Target, a YdhG-like domain-containing protein from Pseudooceanicola: MRSEATHIDDYLAELSAEQRDIVASLRHLVHAHLPQGWDETMNWGMISYDIPLEKSGKTYNGKPLMFAAIGAQKHHVGLYLCGLYCKADRKAAFEAAYTASGRKLDMGKSCLRIRHKDQIDPDSIAQALSAVTVEEFIEASRR

Starting binder, a 113-residue nanobody: EVQLVESGGGVVQPGGSLRLSCVASRITISDKYMAWYRQTPGNQRDWLATIDPSGRTFYADSVKGRFTVSRDNAKNTVYLQMNSLRPEDTALYYCRDLKDDYWGQGTLVTVSS

Predicted complex (target, then binder):
């Protein structure tokens, strides 16, 4: 069920201790590596890193573009790496680096799924988060 | 104006230790994600370590087990304890407030024999 929390601290309070630990591990990576131009907020029942409309202009659904997000699901925590849509060679490089780390890669189209904290490869995630600027992402969203 | 001021850099032999300090003014760091980065000439700044508001610490693989980030909220100060230093640790070291994107001016660490 999608969270109704409007504040991140309330969202974190809904999670198990293991989920909170995974979310904390992913949040710091977003803060450290995602190029500036976003607001951290609750959206879509997740912690969302949204580009404000003032910066992007009009969007396809009238709402801020989601640049990244972290959402706890029943069996995993998802990290949404929306910038990987913009550059196909970046997604392939991310998947190769993650596999080379020896950690299990569980990746959908743009969602990395983490079931346990030790599955997190900080270096590969840092590379993926920094793959495109806010400006590059906005431009790609207009295609 | 907000300032982050790093100190504690210097010249040390391989295998040595240094402790860096980052004193914040005009902001309170107790609710911040605070991080350490380093930069070598011609390269991007590399993330090394983060301490989150709850006191959890996170490390890049290259420094895990050798470096320790900590915080003293009463002194509004973040520390980086660097042990088992190697020549490749030679760099300019920066403190950063991740959310507000404030950076210090850096402190130089040189590891050479």
């Amino acid at each position: 069920m999608r969270s109704e929390a409007t504040h991140i601290d309330d969202y974190l309070a809904e999670l198990s201790a293991e989920q909170r630990d995974i979310v904390a591990s992913l949040r710091h990576l977003v803060h450290a590596h995602l190029p500036q131009g976003w607001d951290e907020t609750m959206n879509w029942g997740m912690i969302s890193y949204d580009i404000p409309l003032e910066k992007s202009g009009k969007t396809y659904n009238g709402k801020p573009l989601m640049f990244a997000a972290i959402g706890a699901q029943k069996h995993h925590v998802g990290l949404y790496l929306c910038g990987l849509y913009c550059k196909a060679d970046r997604k392939a490089a991310f998947e190769a680096a993650y596999t080379a780390s020896g950690r299990k890669l569980d990746m959908g189209k743009s969602c990395l799924r983490i079931r346990h904290k030790d599955q997190i490869d900080p270096d590969s995630i840092a590379q993926a988060l920094s793959a495109v600027t806010v400006e590059e992402f906005i431009e790609a969203s207009r295609r | 104006e907000v300032q982050l001021v790093e100190s504690g850099g210097g010249v040390v032999q391989p295998g040595g230790s240094l402790r860096l300090s980052c004193v914040a003014s005009r902001i309170t760091i107790s609710d911040k994600y605070m991080a350490w980065y380093r930069q070598t000439p011609g390269n991007q700044r590399d993330w090394l370590a983060t301490i989150d508001p709850s006191g959890r610490t996170f490390y890049a693989d290259s420094v895990k087990g050798r470096f320790t980030v900590s915080r003293d909220n009463a002194k509004n100060t973040v520390y980086l304890q660097m042990n088992s230093l190697r020549p490749e640790d030679t760099a300019l070291y920066y403190c950063r407030d991740l959310k507000d994107d404030y950076w210090g001016q850096g402190t130089l660490v040189t590891v050479s024999s």

The site was mostly helical, centred on target His28, His31 and Ala32, with Asp21 at one end and the loop residue Gln36 at the other. Binder Tyr33, Trp47, Thr50 and Phe58 gathered around target His28, while CDR3 covered the Gln36 end. Numbering is sequential along each chain and follows no antibody scheme. All structures and outcomes were computed, and none was confirmed by experiment. Each mutant was compared with its parent, the best design at that point.

The first mutant, Pro53 to Lys in CDR2, was predicted to come out behind the parent. The proline had no steady contact with the target, and the mutant could not be placed with confidence, so contacts did not explain the loss. Proline may have helped hold the loop in shape.

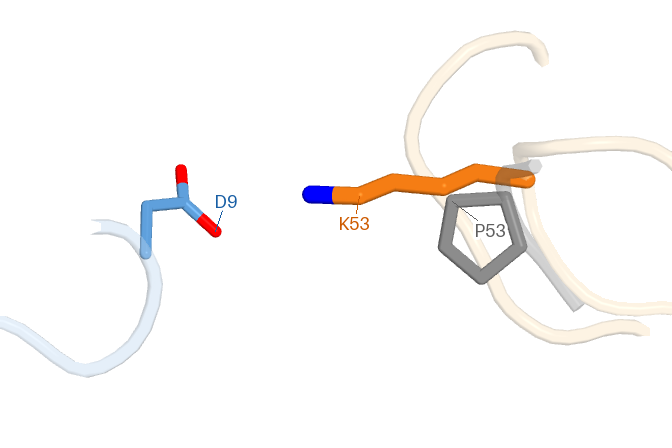
Pro53 to Lys laid onto the parent's pose near target Asp9, with the old side chain gray, the new one orange and the target residue blue. In every panel, a dashed line is a polar contact in that particular model; only those that persist from model to model count as bonds in the text.

Carrying Thr50 to Arg, Leu98 to Ile and Asp101 to Glu, the nanobody was expected to be a weaker binder. In the parent, Thr50 in CDR2 lay against target His28, while in CDR3 Leu98 covered target His31 and Ala32, and Asp101 met target Gln36. No reliable pose emerged, and the loss could not be assigned to one mutation.

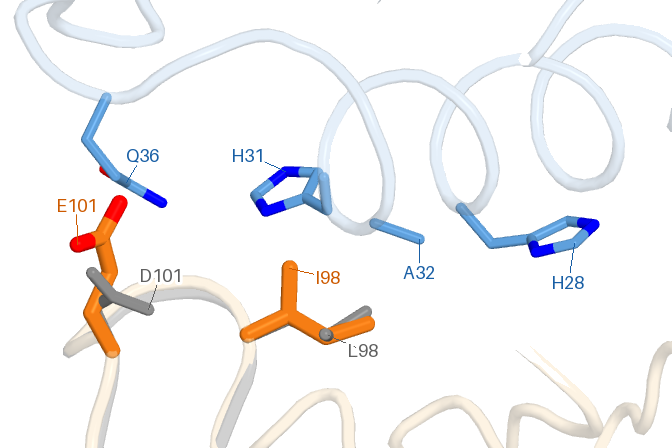
Leu98 to Ile and Asp101 to Glu laid onto the parent's pose, with target His28, His31, Ala32 and Gln36.

The Arg96 to Asn mutant lost predicted affinity. This CDR3 arginine had donated a hydrogen bond to the backbone of target Ala32. Asparagine was probably too short to reach it, although the mutant's placement was uncertain.

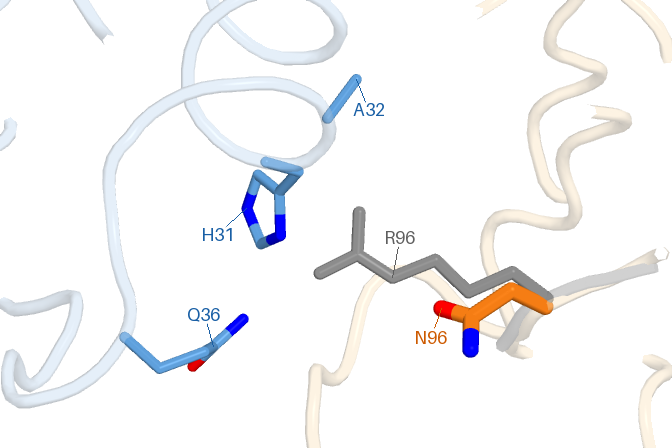
Arg96 to Asn laid onto the parent's pose, with target His31, Ala32 and Gln36.

With Tyr33 changed to Met in CDR1, modelled binding appeared enhanced. Tyrosine had hydrogen-bonded to target Arg27 and rested on His28 and His31. Methionine gave up the hydrogen bond and lay against all three, suggesting that a flexible, nonpolar chain fitted this surface better than a rigid ring. This mutant became the parent.

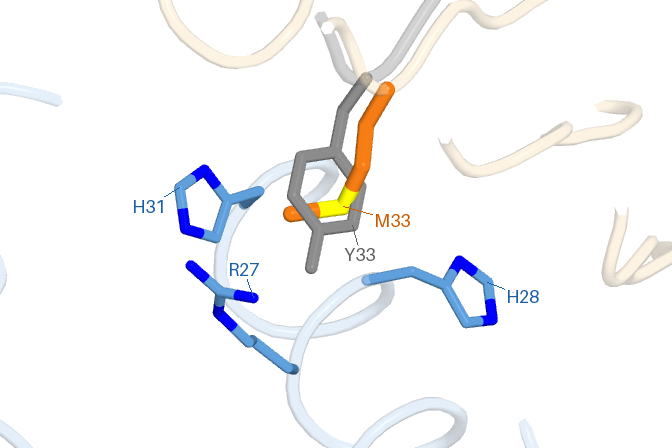
Tyr33 to Met, with target Arg27, His28 and His31.

For Thr50 to Arg alone, computed binding was far lower. In the new parent, the threonine both touched target His28 and hydrogen-bonded to it. The mutant had no dependable pose, but a long, charged side chain plausibly crowded a spot that suited a small hydroxyl group.

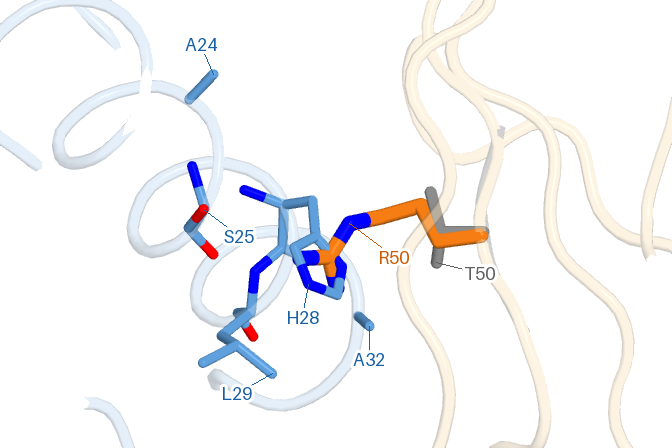
Thr50 to Arg laid onto the parent's pose, with target Ala24, Ser25, His28, Leu29 and Ala32.

Arg56 to Leu, in CDR2, was predicted to fall far behind the parent. Arginine had formed a salt bridge with target Asp21 and leaned on Ala24. Leucine removed the charge and perhaps offered too little surface in return, though its own contacts could not be established.

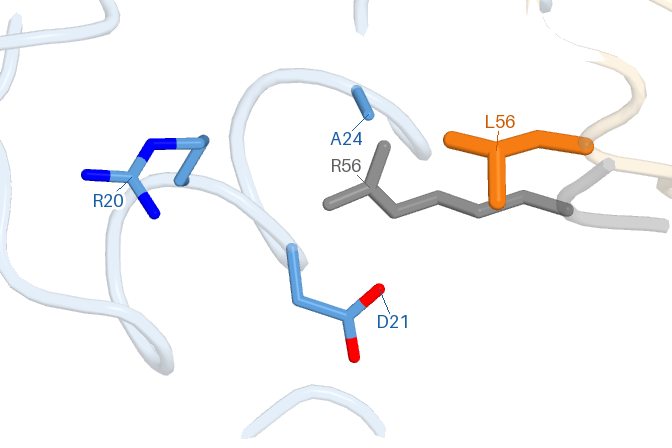
Arg56 to Leu, with target Arg20, Asp21 and Ala24.

Carrying Asp101 to Phe, the nanobody was expected to bind much more weakly. The aspartate had sat against target Gln36, and the mutant's position was unresolved. A bulky hydrophobic ring may have been a poor match for this polar edge of the site.

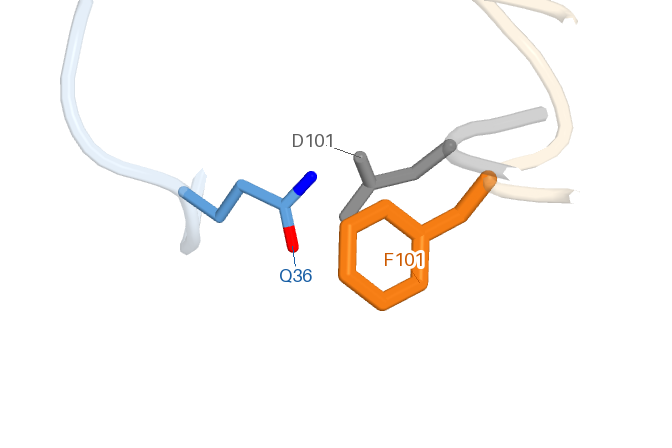
Asp101 to Phe, with target Gln36.

The Asp101 to Glu mutant lost a great deal of predicted affinity. Glutamate kept the charge and added only one methylene to the side chain that had met target Gln36, yet no trustworthy pose remained. Negative charge alone was evidently not enough, and length seemed to matter.

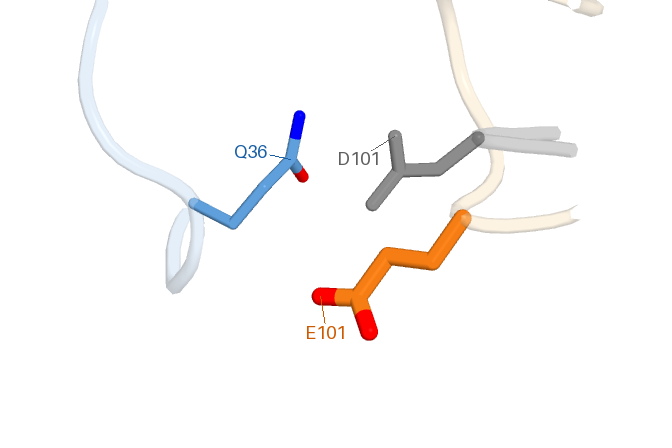
Asp101 to Glu, with target Gln36.

In the presence of Leu98 to Tyr, modelled binding appeared greatly diminished. Leucine had fitted against target His31 and Ala32. The longer, flat tyrosine may have been hard to accommodate so close to the helix, but the complex was too uncertain to show this.

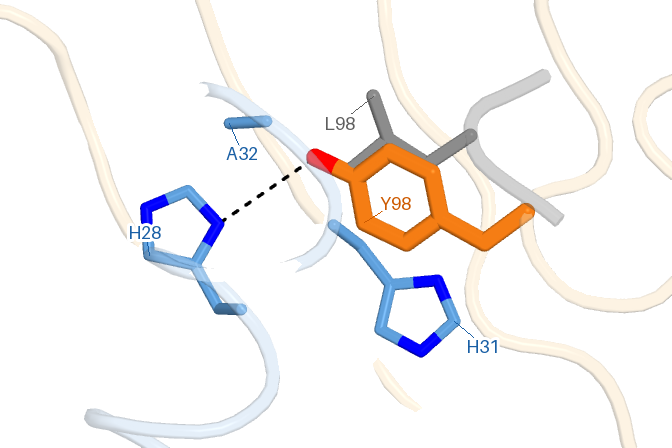
Leu98 to Tyr, with target His28, His31 and Ala32.

For Met33 to Asp, Thr50 to Ser and Arg56 to Lys together, computed binding was far lower. All three parent residues had engaged the target helix: Met33 at Arg27, His28 and His31, Thr50 at His28, and Arg56 at Asp21 and Ala24. The mutant could not be positioned reliably. Replacing methionine with a short acid was the sharpest chemical change, but its effect was not isolated.

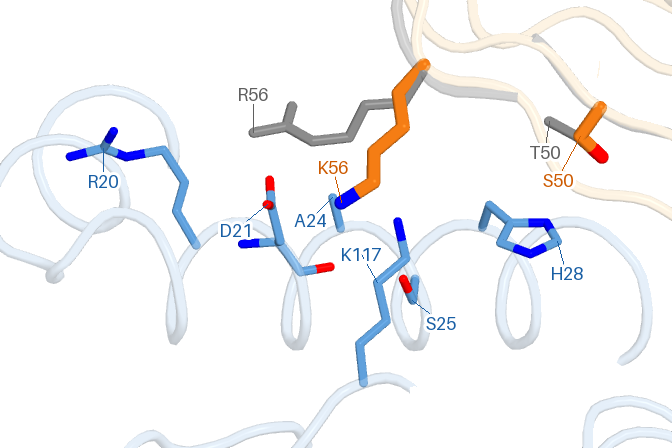
Arg56 to Lys and Thr50 to Ser laid onto the parent's pose, with target residues including Asp21, Ala24 and His28.

Arg56 to Tyr was predicted to come out far ahead of the parent. The salt bridge to target Asp21 disappeared, the ring settled against target Arg20 and Ala24, and the nanobody shifted. Binder Ser54 gained hydrogen bonds to target Asp9 and Arg27, and binder Lys99 gained one to the backbone of target Trp38. Binder Asp61 also moved away from the like charge of target Asp123, while framework residues Tyr37 and Trp47 lost their contacts with target Ala32. Given the result with leucine, a broad aromatic face seemed more useful here than hydrophobicity alone. This mutant became the parent, carrying Met33 and Tyr56.

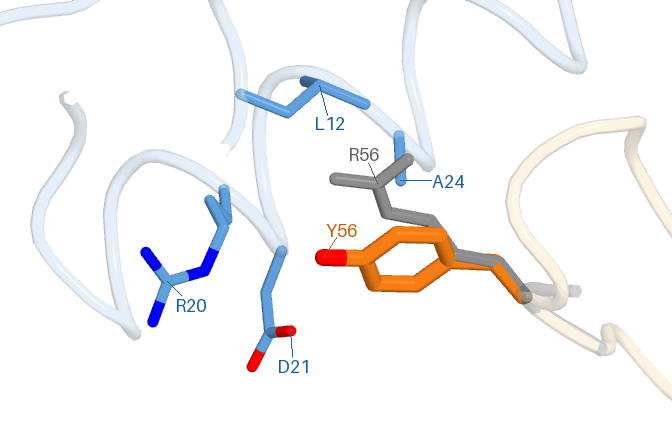
Arg56 to Tyr with the old binder laid onto the new pose, beside target Leu12, Arg20, Asp21 and Ala24.

Carrying Tyr56 to Phe, the nanobody was expected to bind about as well as the parent. Phenylalanine rested on target Arg20 and Ala24 as tyrosine had, implying that the ring mattered more than the hydroxyl in this pose. Tyr56 was retained.

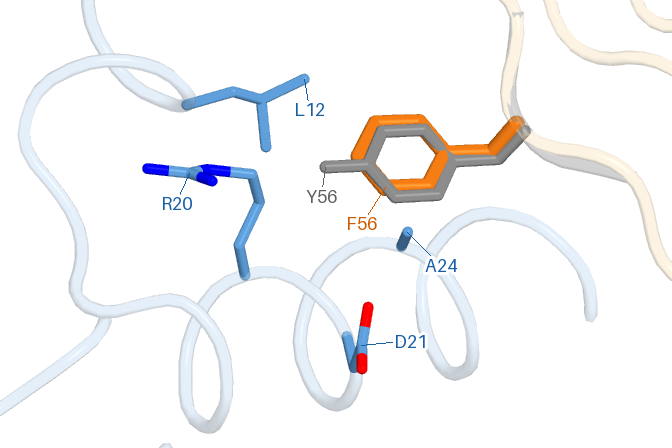
Tyr56 to Phe, with target Leu12, Arg20, Asp21 and Ala24.

The Asp101 to Asn mutant roughly kept its predicted affinity. Both side chains only grazed target Gln36. Tolerance of a similarly sized amide fitted the idea that size counted for more than charge, although Glu and Phe had been tried before the pose shifted. Asp101 stayed.

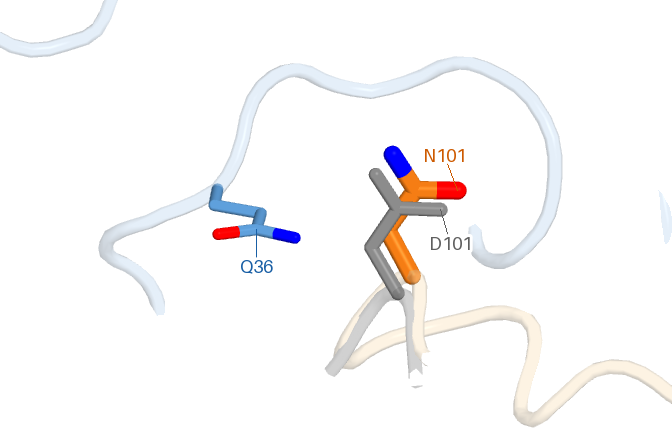
Asp101 to Asn, with target Gln36.

With Ser54 changed to Asp in CDR2, modelled binding appeared sharply diminished. The serine had hydrogen-bonded to both target Asp9 and Arg27. A carboxylate could suit the arginine but would probably repel the aspartate, an inference left open by the lack of a clear pose.

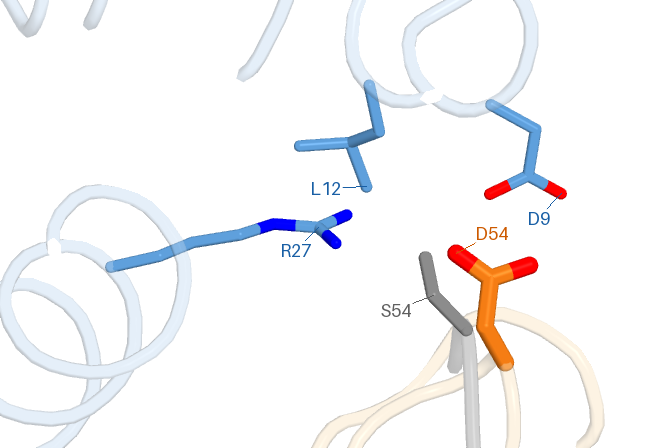
Ser54 to Asp laid onto the parent's pose, with target Asp9, Leu12 and Arg27.

For Met33 to Gln, Ser54 to Tyr and Tyr56 to Gly together, computed binding was much lower. The mutations put a polar amide where methionine had met target Arg27, His28 and His31, added bulk where serine had bridged target Asp9 and Arg27, and removed the ring lying on target Arg20 and Ala24. Any of these could have contributed, and the mutant's contacts remained undetermined.

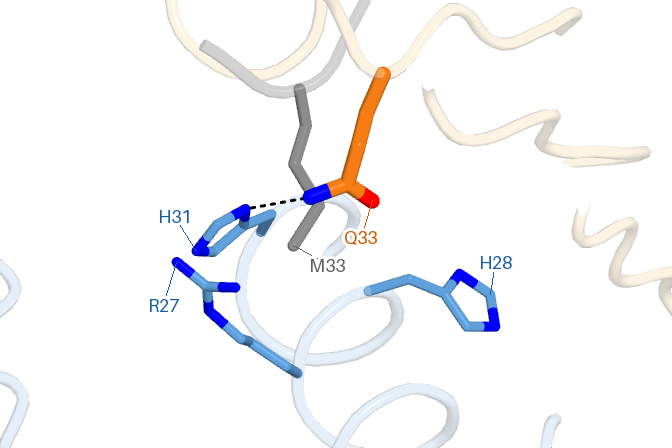
Met33 to Gln, with target Arg27, His28 and His31.

Thr57 to Ala and Phe58 to Leu in CDR2, combined with Lys99 to Arg in CDR3, were predicted to put the mutant ahead of the parent. Thr57 had made no steady contact, whereas Ala57 brushed target His28. Leu58 kept the phenylalanine's contacts with target Ser25 and His28 but exchanged Ala24 for Leu29. Arg99 lost the lysine's hydrogen bond and packing with target Trp38 and only skimmed Gln36.

The pose shifted again. Binder Tyr37 regained its hydrogen bond to the backbone of target Ala32, and binder Trp47 moved off target His28 onto Leu29 and Ala32. Binder Met33 left target Arg27, and binder Ser54 lost its bond to target Asp9. Better hydrophobic packing around target Leu29 may have outweighed these losses, but no single mutation could be credited. All three were kept.

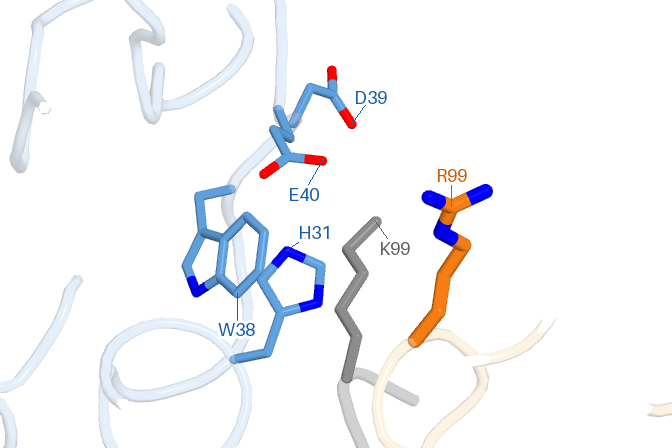
Lys99 to Arg, with target His31, Trp38, Asp39 and Glu40.

That mutant was the best design overall, with a confidently modelled interface and predicted binding far better than at the start. It carried Tyr33 to Met, Arg56 to Tyr, Thr57 to Ala, Phe58 to Leu and Lys99 to Arg.

Final binder: EVQLVESGGGVVQPGGSLRLSCVASRITISDKMMAWYRQTPGNQRDWLATIDPSGYALYADSVKGRFTVSRDNAKNTVYLQMNSLRPEDTALYYCRDLRDDYWGQGTLVTVSS

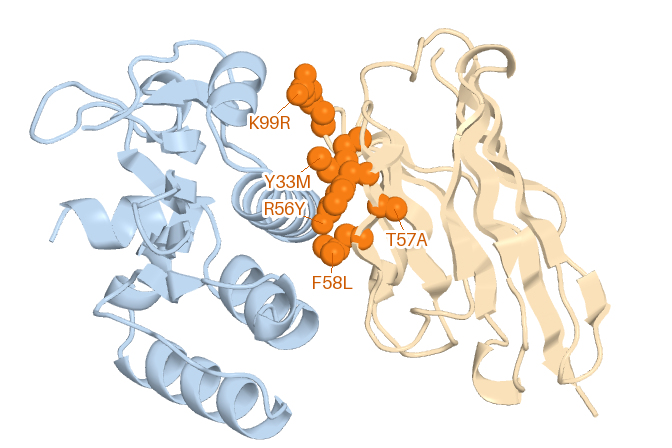
The whole final complex, with the target pale blue, the binder pale orange and the side chains that differ from the start as orange spheres.

The predictions favored a binder that fitted closely along the target from Asp21 to His33. The clearest preferences were for flexible, nonpolar Met at binder position 33, against target His28 and His31, and an aromatic ring at 56. In the final pose, Tyr56 lay on target Asp21, Ala24 and Ser25 and hydrogen-bonded to Ser25 and the Asp21 backbone. Binder Leu98 covered target His31 and Ala32, and binder Trp47 and Leu58 covered target Leu29, though Leu58 was supported only as part of a combination. Small polar binder residues, Thr50 and Asp52, supplied hydrogen bonds to target His28. From the framework, Tyr37 held the target Ala32 backbone, and Asp61 formed a salt bridge with target Arg103 despite the nearby negative charges of target Asp121 and Asp123.

The predictions also favored keeping binder Pro53 and Arg96, with a short Asp or Asn at 101. They disfavored Arg at 50, Asp at 54, Leu at 56, Tyr at 98, and Glu or Phe at 101.